Biochemist: The target is a DUF4440 domain-containing protein from Pseudomonadota.

Target sequence: MTLQALQAAVADLNLRWDAAFNRGDAAALAALYDEQGAVLPAGGNAALGSAQIEALFAGAIDQGLHNHRIEQHAVIGDSEVATQRGRWSAQANGEGGLQTFSGHLTMVYRRQPDRSWRLITHIWN

Starting minibinder: MEELKEEMIKLFFKVVAEMRRKGSDLDEFLIAIRFKMAFVKHMKERTDLSDEEIEELFEKYWQDAIELYRKYKSQ

This is the structural model for those sequences.
Amino acid sequence: MTLQALQAAVADLNLRWDAAFNRGDAAALAALYDEQGAVLPAGGNAALGSAQIEALFAGAIDQGLHNHRIEQHAVIGDSEVATQRGRWSAQANGEGGLQTFSGHLTMVYRRQPDRSWRLITHIWN
Amino acid sequence: MEELKEEMIKLFFKVVAEMRRKGSDLDEFLIAIRFKMAFVKHMKERTDLSDEEIEELFEKYWQDAIELYRKYKSQ
């Protein structure tokens, strides 16, 4: 697998991640992760496995986070395991006006038997 | 300075209590989102600070509040 092909695969996953979040579909978000995947939110507890991951992102959506965007900066890996370094941003309307949330992220992916990719670790600050 | 810290701790626990009453997930990341929104509103109503200045203050008061919250949960 070429680096260019890997970068394109990760970029597609980022677009799918953002689309699922931005339409409020926490179940679709959780489906992007391995069943034993881990999400490590800034300041929060690890969400381990599909149910906890779905609940975490449902909570963020219920808080009014929207317009989520992943900005891909670097991708490394091979045909079996990949990782990206990037940034995330999102917005929420509060009583004090529009608030922006952002930080760095790292996502780790594992190639599946069907040749698709799933998130196994996702951490942000 | 101490008075403002006490006000922000009270605001933090008000946010947590409201989330609990609504049955919200009390993950610390989700609490931070709600507290930041309440904190920004509070500061804009009482000061002329810029968005950037309010953001810097938030980081300080968040650390104070979450540290106390963790101690409360452990009791």
């Amino acid at each position: 697998m070429t680096l260019q092909a890997l970068q394109a695969a990760v970029a597609d996953l980022n677009l799918r991640w953002d689309a699922a979040f931005n339409r409020g579909d926490a179940a679709a978000l959780a489906a992007l992760y391995d069943e034993q995947g881990a999400v490590l939110p800034a300041g929060g507890n690890a969400a381990l496995g599909s149910a906890q991951i779905e609940a975490l992102f449902a909570g963020a959506i219920d808080q009014g986070l929207h317009n989520h965007r992943i900005e891909q900066h670097a991708v490394i890996g091979d045909s079996e395991v990949a990782t990206q370094r990037g940034r995330w941003s999102a917005q929420a309307n509060g009583e004090g006006g529009l608030q922006t949330f952002s930080g760095h992220l790292t996502m780790v992916y594992r190639r599946q038997p069907d040749r698709s990719w799933r998130l196994i670790t996702h951490i942000w600050n | 300075m101490e008075e403002l810290k006490e006000e922000m701790i009270k605001l933090f626990f008000k946010v947590v209590a409201e989330m609990r009453r609504k049955g919200s997930d009390l993950d610390e990341f989700l609490i931070a989102i709600r507290f930041k929104m309440a904190f920004v509103k509070h500061m804009k109503e009482r000061t002329d600070l810029s968005d950037e200045e309010i953001e810097e203050l938030f980081e300080k008061y968040w650390q104070d509040a979450i540290e106390l919250y963790r101690k409360y949960k452990s009791q």

All structures and binding effects discussed here are predicted by computation, not measured at the bench.

What does D27->N do in the binder?

Structural biologist: D27, in a loop, hydrogen-bonds to the target's N45 backbone and rests against its L56. The predicted effect is strongly positive, making this design the incumbent, our running best. N27 keeps both contacts, and the binder's E28 backbone gains a hydrogen bond to N45. Binder L30 and I33 now meet target Q63, though R34 stops hydrogen-bonding to it. A neutral amide may be easier to bury here than a carboxylate.

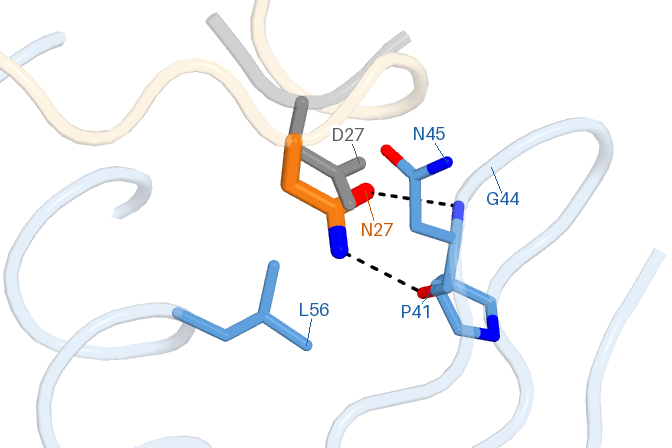
D27->N is shown with the old side chain gray, the new one orange, and target P41, G44, N45 and L56 blue. Here and below, any dashes link polar atoms that lie close in one sampled model; the description keeps to bonds found in a majority of the models.

Biochemist: What about L26->Q + F29->Y + K36->H?

Structural biologist: F29, on helix 2, nestles against target P41, A42 and W124. L26 grazes target N45, and K36 brushes target Q99 and F101. This design is far inferior by the score, with no reliable placement on the target. Tyrosine's hydroxyl may suit that nonpolar patch poorly, but any of the mutations could be responsible.

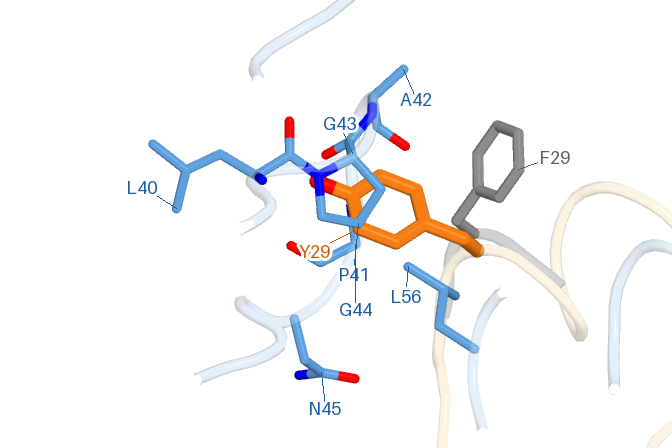
F29->Y is overlaid on the earlier pose, near target P41, A42 and L56.

Biochemist: And A32->K?

Structural biologist: A32, on helix 2, has no lasting contact with the target. The predicted effect is neutral, so the incumbent stays. Lysine finds no partner either.

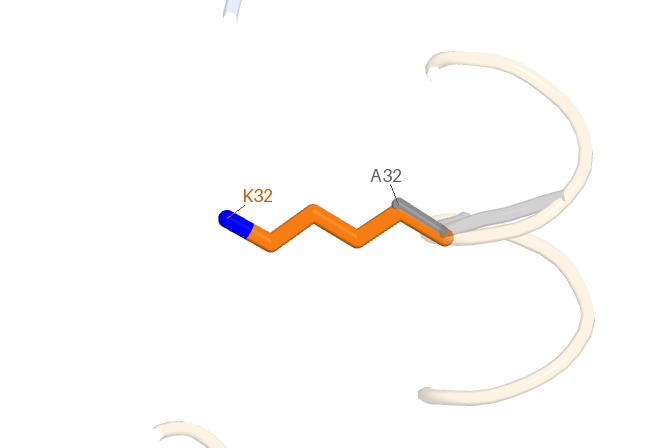
A32->K is shown with no target residue close enough to draw.

Biochemist: How does D25->N fare?

Structural biologist: Loop residue D25 only skims target A55 and L56. The design is expected to be a stronger binder and becomes the incumbent. N25 hydrogen-bonds to the A55 backbone, plausibly because its amide can donate to a carbonyl, which a charged aspartate cannot.

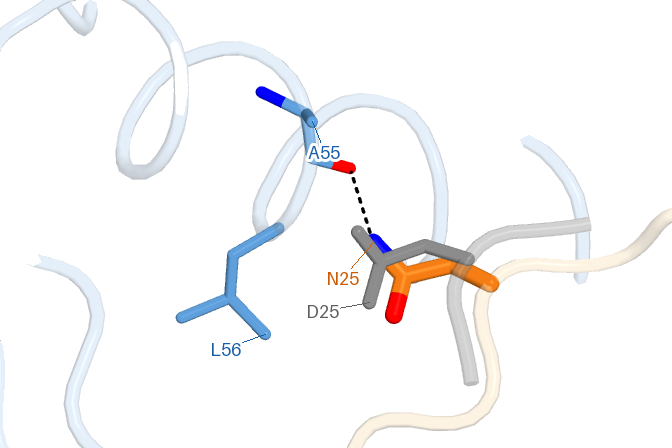
D25->N appears beside target A55 and L56.

Biochemist: What happens with D64->E?

Structural biologist: D64 sits on helix 3, off the interface. The designs are about level by the score, and the mutation is dropped. E64 keeps the charge and still engages nothing on the target, while a contact regained between binder K41 and target G96 brings no evident benefit.

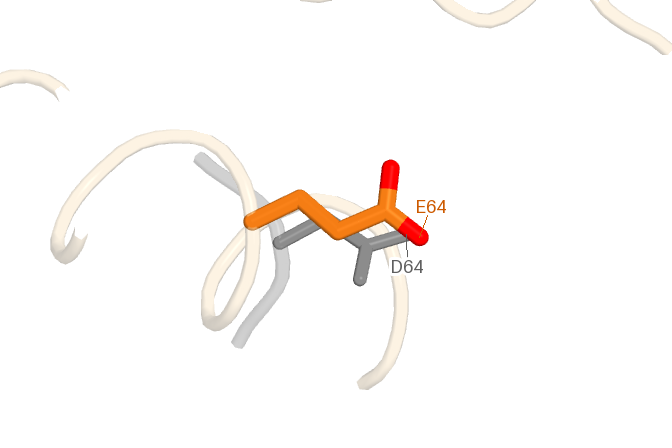
D64->E is shown without any nearby target residue.

Biochemist: And K41->M?

Structural biologist: K41, on helix 2, forms a salt bridge with target E95. Predicted binding is essentially unchanged, so lysine stays. Methionine lies against target E95 and G96. Perhaps that packing offsets the lost charge pair, or the salt bridge contributes little.

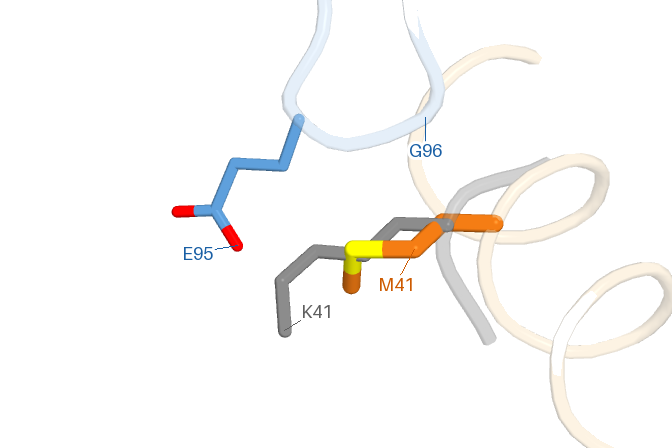
K41->M appears beside target E95 and G96.

Biochemist: What does N27->L do?

Structural biologist: N27 hydrogen-bonds to the target's N45 backbone and touches its L56. The predicted effect is sharply negative, and no dependable bound arrangement emerges. Leucine is similar in size, but its side chain cannot hydrogen-bond. Since aspartate and asparagine both make that bond, it probably anchors the loop.

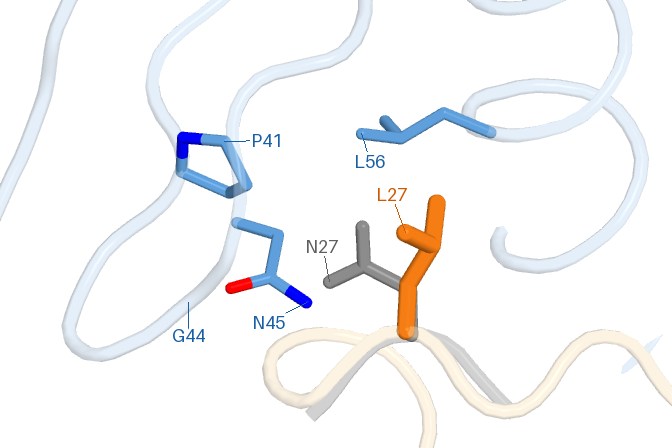
N27->L is shown with target P41, G44, N45 and L56.

Biochemist: How about K14->E + F35->Y + W62->G?

Structural biologist: These lie on helices 1, 2 and 3 respectively, none in sustained contact with the target. The design is superior by the score, and all three mutations carry forward. The new residues also stay off the target, and the binder's E28 backbone loses its bond to target N45. The contacts don't explain this gain.

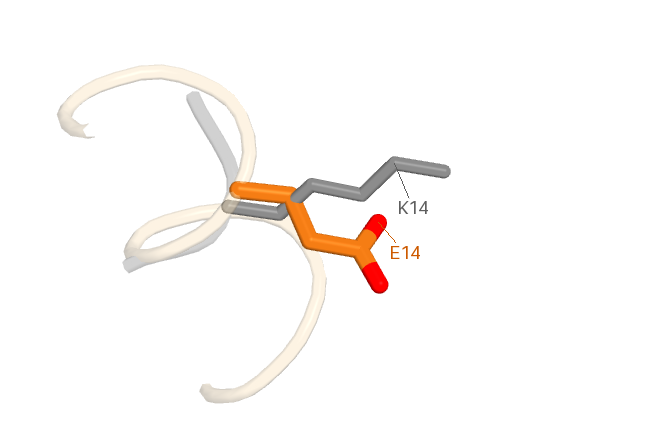
K14->E is shown with no target residue in drawing range.

Biochemist: What comes of F39->V?

Structural biologist: F39 is on helix 2 but does not engage the target. The prediction hardly moves, and the incumbent stands. Valine makes no target contact either, and binder I33 loses touch with target L65 at no apparent cost.

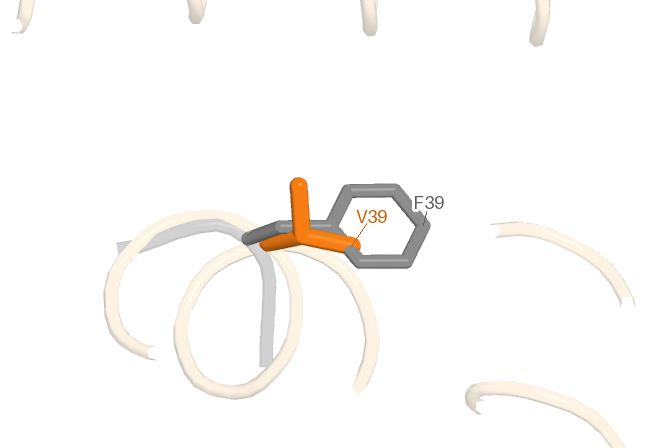
F39->V appears without target neighbours.

Biochemist: And within R20->E + F39->V + Y72->E?

Structural biologist: Like F39, R20 on helix 1 and Y72 on helix 3 lack steady target partners. This design is expected to bind about as well as the incumbent and is set aside. The replacements remain off the interface, which may be why the extra negative charge is tolerated.

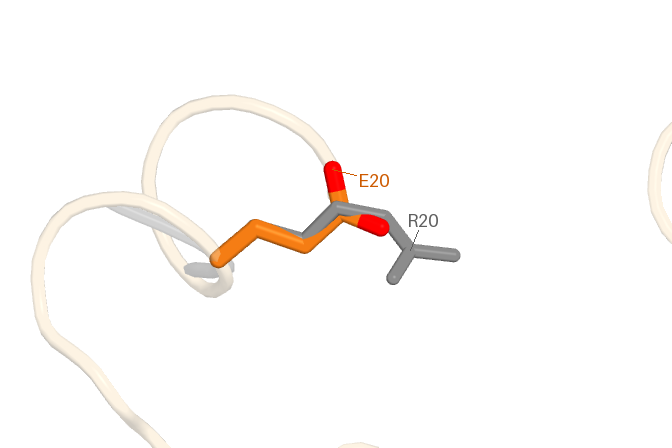
R20->E is shown with no target residue nearby.

Biochemist: What about A32->K + M37->L + D64->E?

Structural biologist: Only M37, on helix 2, touches the target, at A92. The predicted effect is positive, giving a new incumbent. L37 reaches target A92, G94 and Q99, while K32 and E64 make no contact and the binder's L30 backbone loses a hydrogen bond to target Q63. Branched leucine may fit this surface more snugly. The other mutations are each neutral in earlier designs, which points toward L37, but it is never tested alone.

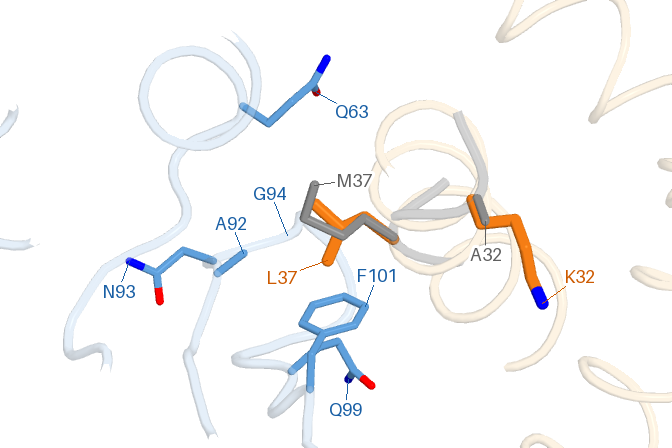
M37->L and A32->K are shown with target A92, G94, Q99 and F101.

Biochemist: How does K36->R + L37->F + K44->V compare?

Structural biologist: K36 leans on target F101, L37 holds the contacts just described, and K44 hydrogen-bonds to the target's G96 backbone. A much weaker binder is expected, and its position on the target is uncertain. Larger residues at 36 and 37 might crowd the target's strands, and valine cannot replace lysine's hydrogen bond, but these effects cannot be separated.

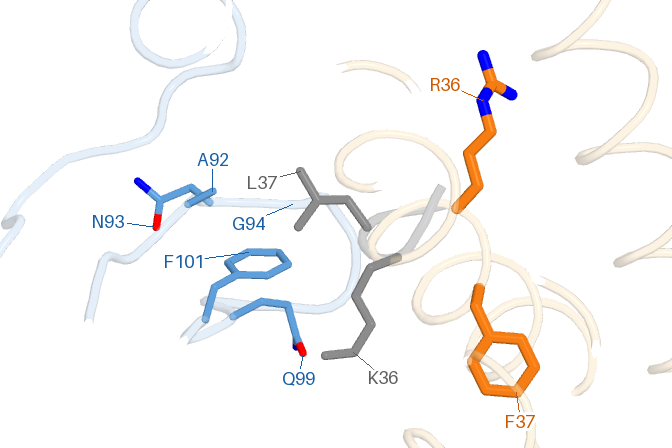
L37->F and K36->R are overlaid on the earlier pose, near target A92, G94, Q99 and F101.

Biochemist: And E28->F?

Structural biologist: E28, on helix 2, lightly brushes target G43 and G44. The design is inferior by the score, so glutamate stays. Phenylalanine gains no more contact with those glycines, probably leaving a greasy ring exposed to water.

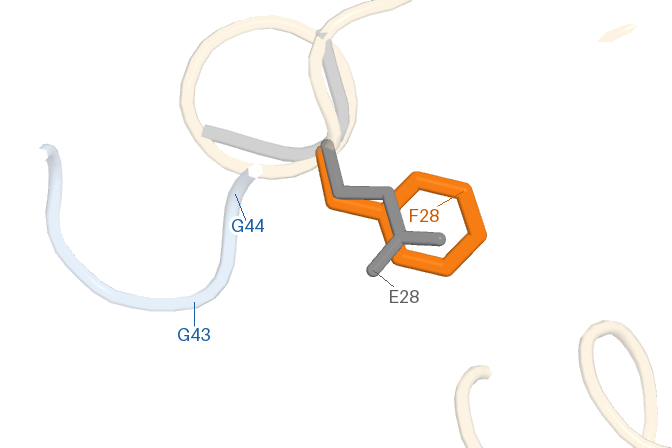
E28->F appears beside target G43 and G44.

Biochemist: What follows from N27->P + R34->S + R70->N?

Structural biologist: N27 bonds to the target's N45 backbone, R34 lies against target Q63, and R70, on helix 3, hydrogen-bonds to the target's G43 backbone. The predicted effect is heavily negative, with no trustworthy model of the complex. Proline removes the amide and restricts the loop, consistent with the leucine result, although losing the arginines may also matter.

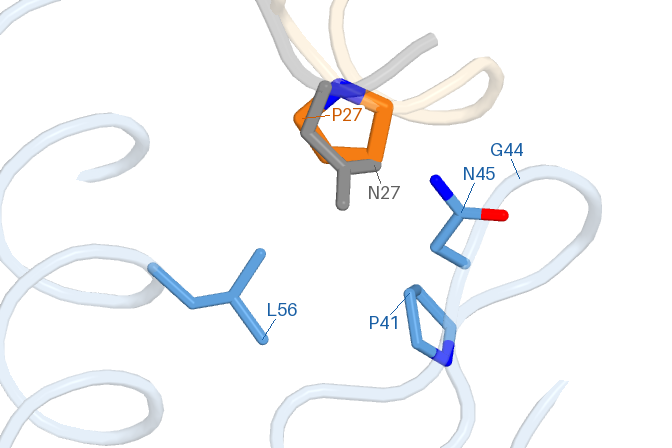
N27->P is shown with target P41, G44, N45 and L56.

Biochemist: What does L30->Y do?

Structural biologist: L30, on helix 2, sits against the target's helix at L56, G59 and A60. This design is expected to be a weaker binder and is not kept. Tyrosine retains those contacts, reaches target Q63 and hydrogen-bonds to the L56 and A60 backbones, but binder N25 loses its bond to target A55. The bulkier ring may shift the neighbouring loop, costing more than the new bonds return.

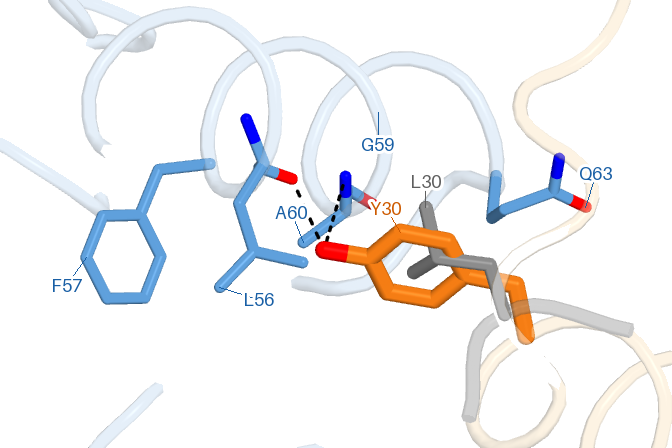
L30->Y is shown with target L56, F57, G59, A60 and Q63.

Biochemist: And F29->H + L30->R + R70->G?

Structural biologist: F29 contacts target P41, A42, W88 and W124, L30 meets the target's helix, and R70 bonds to target G43. By the score the design is greatly inferior, and it cannot be placed with confidence. Polar replacements probably disrupt the hydrophobic packing, and glycine removes the arginine's bond, though no single mutation can be blamed.

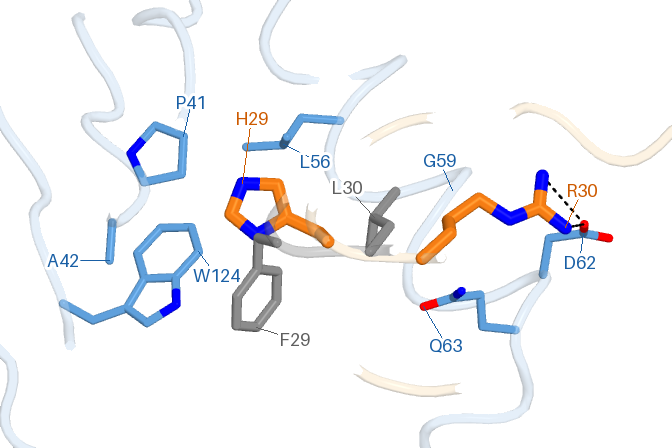
F29->H and L30->R are overlaid on the earlier pose, near target P41, A42, L56, Q63 and W124.

Biochemist: Which design is best overall?

Structural biologist: The incumbent carrying K14->E + D25->N + D27->N + A32->K + F35->Y + M37->L + W62->G + D64->E. It is expected to be a much stronger binder than the starting design, and its interface is modelled with confidence.

Final sequence: MEELKEEMIKLFFEVVAEMRRKGSNLNEFLIKIRYKLAFVKHMKERTDLSDEEIEELFEKYGQEAIELYRKYKSQ

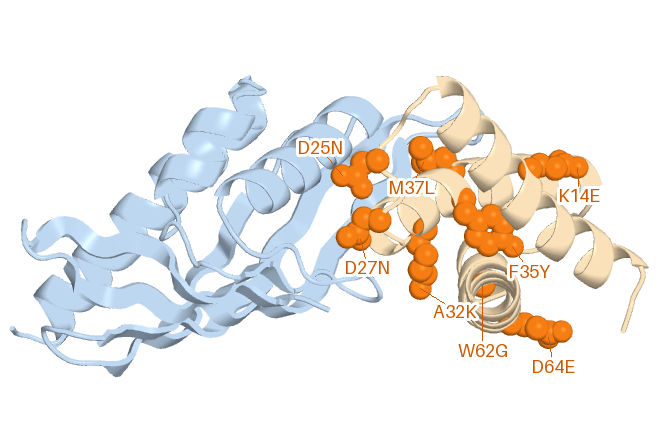
The final complex shows the target pale blue, the binder pale orange, and side chains that differ from the start as orange spheres.

Biochemist: So what does this target want from a binder?

Structural biologist: The predictions favor neutral hydrogen-bonding side chains at binder positions 25 and 27, where asparagines meet the target's backbone at A55 and N45. Single mutations support both choices.

Along helix 2 they favor hydrophobic residues: F29 against target P41, A42, W88 and W124, L30 against the target's helix, I33 against target L65 and F101, and L37 beside target A92, G94 and Q99. Binder K44 and R70 add hydrogen bonds to the target's backbone, though their individual worth is untested, and position 41 accepts lysine or methionine.

The predictions disfavor losing the hydrogen bond at 27, phenylalanine at 28 and tyrosine at 30. With less certainty, because the mutations come in groups, they also disfavor polar residues at 29 and 30 and extra bulk at 36 and 37.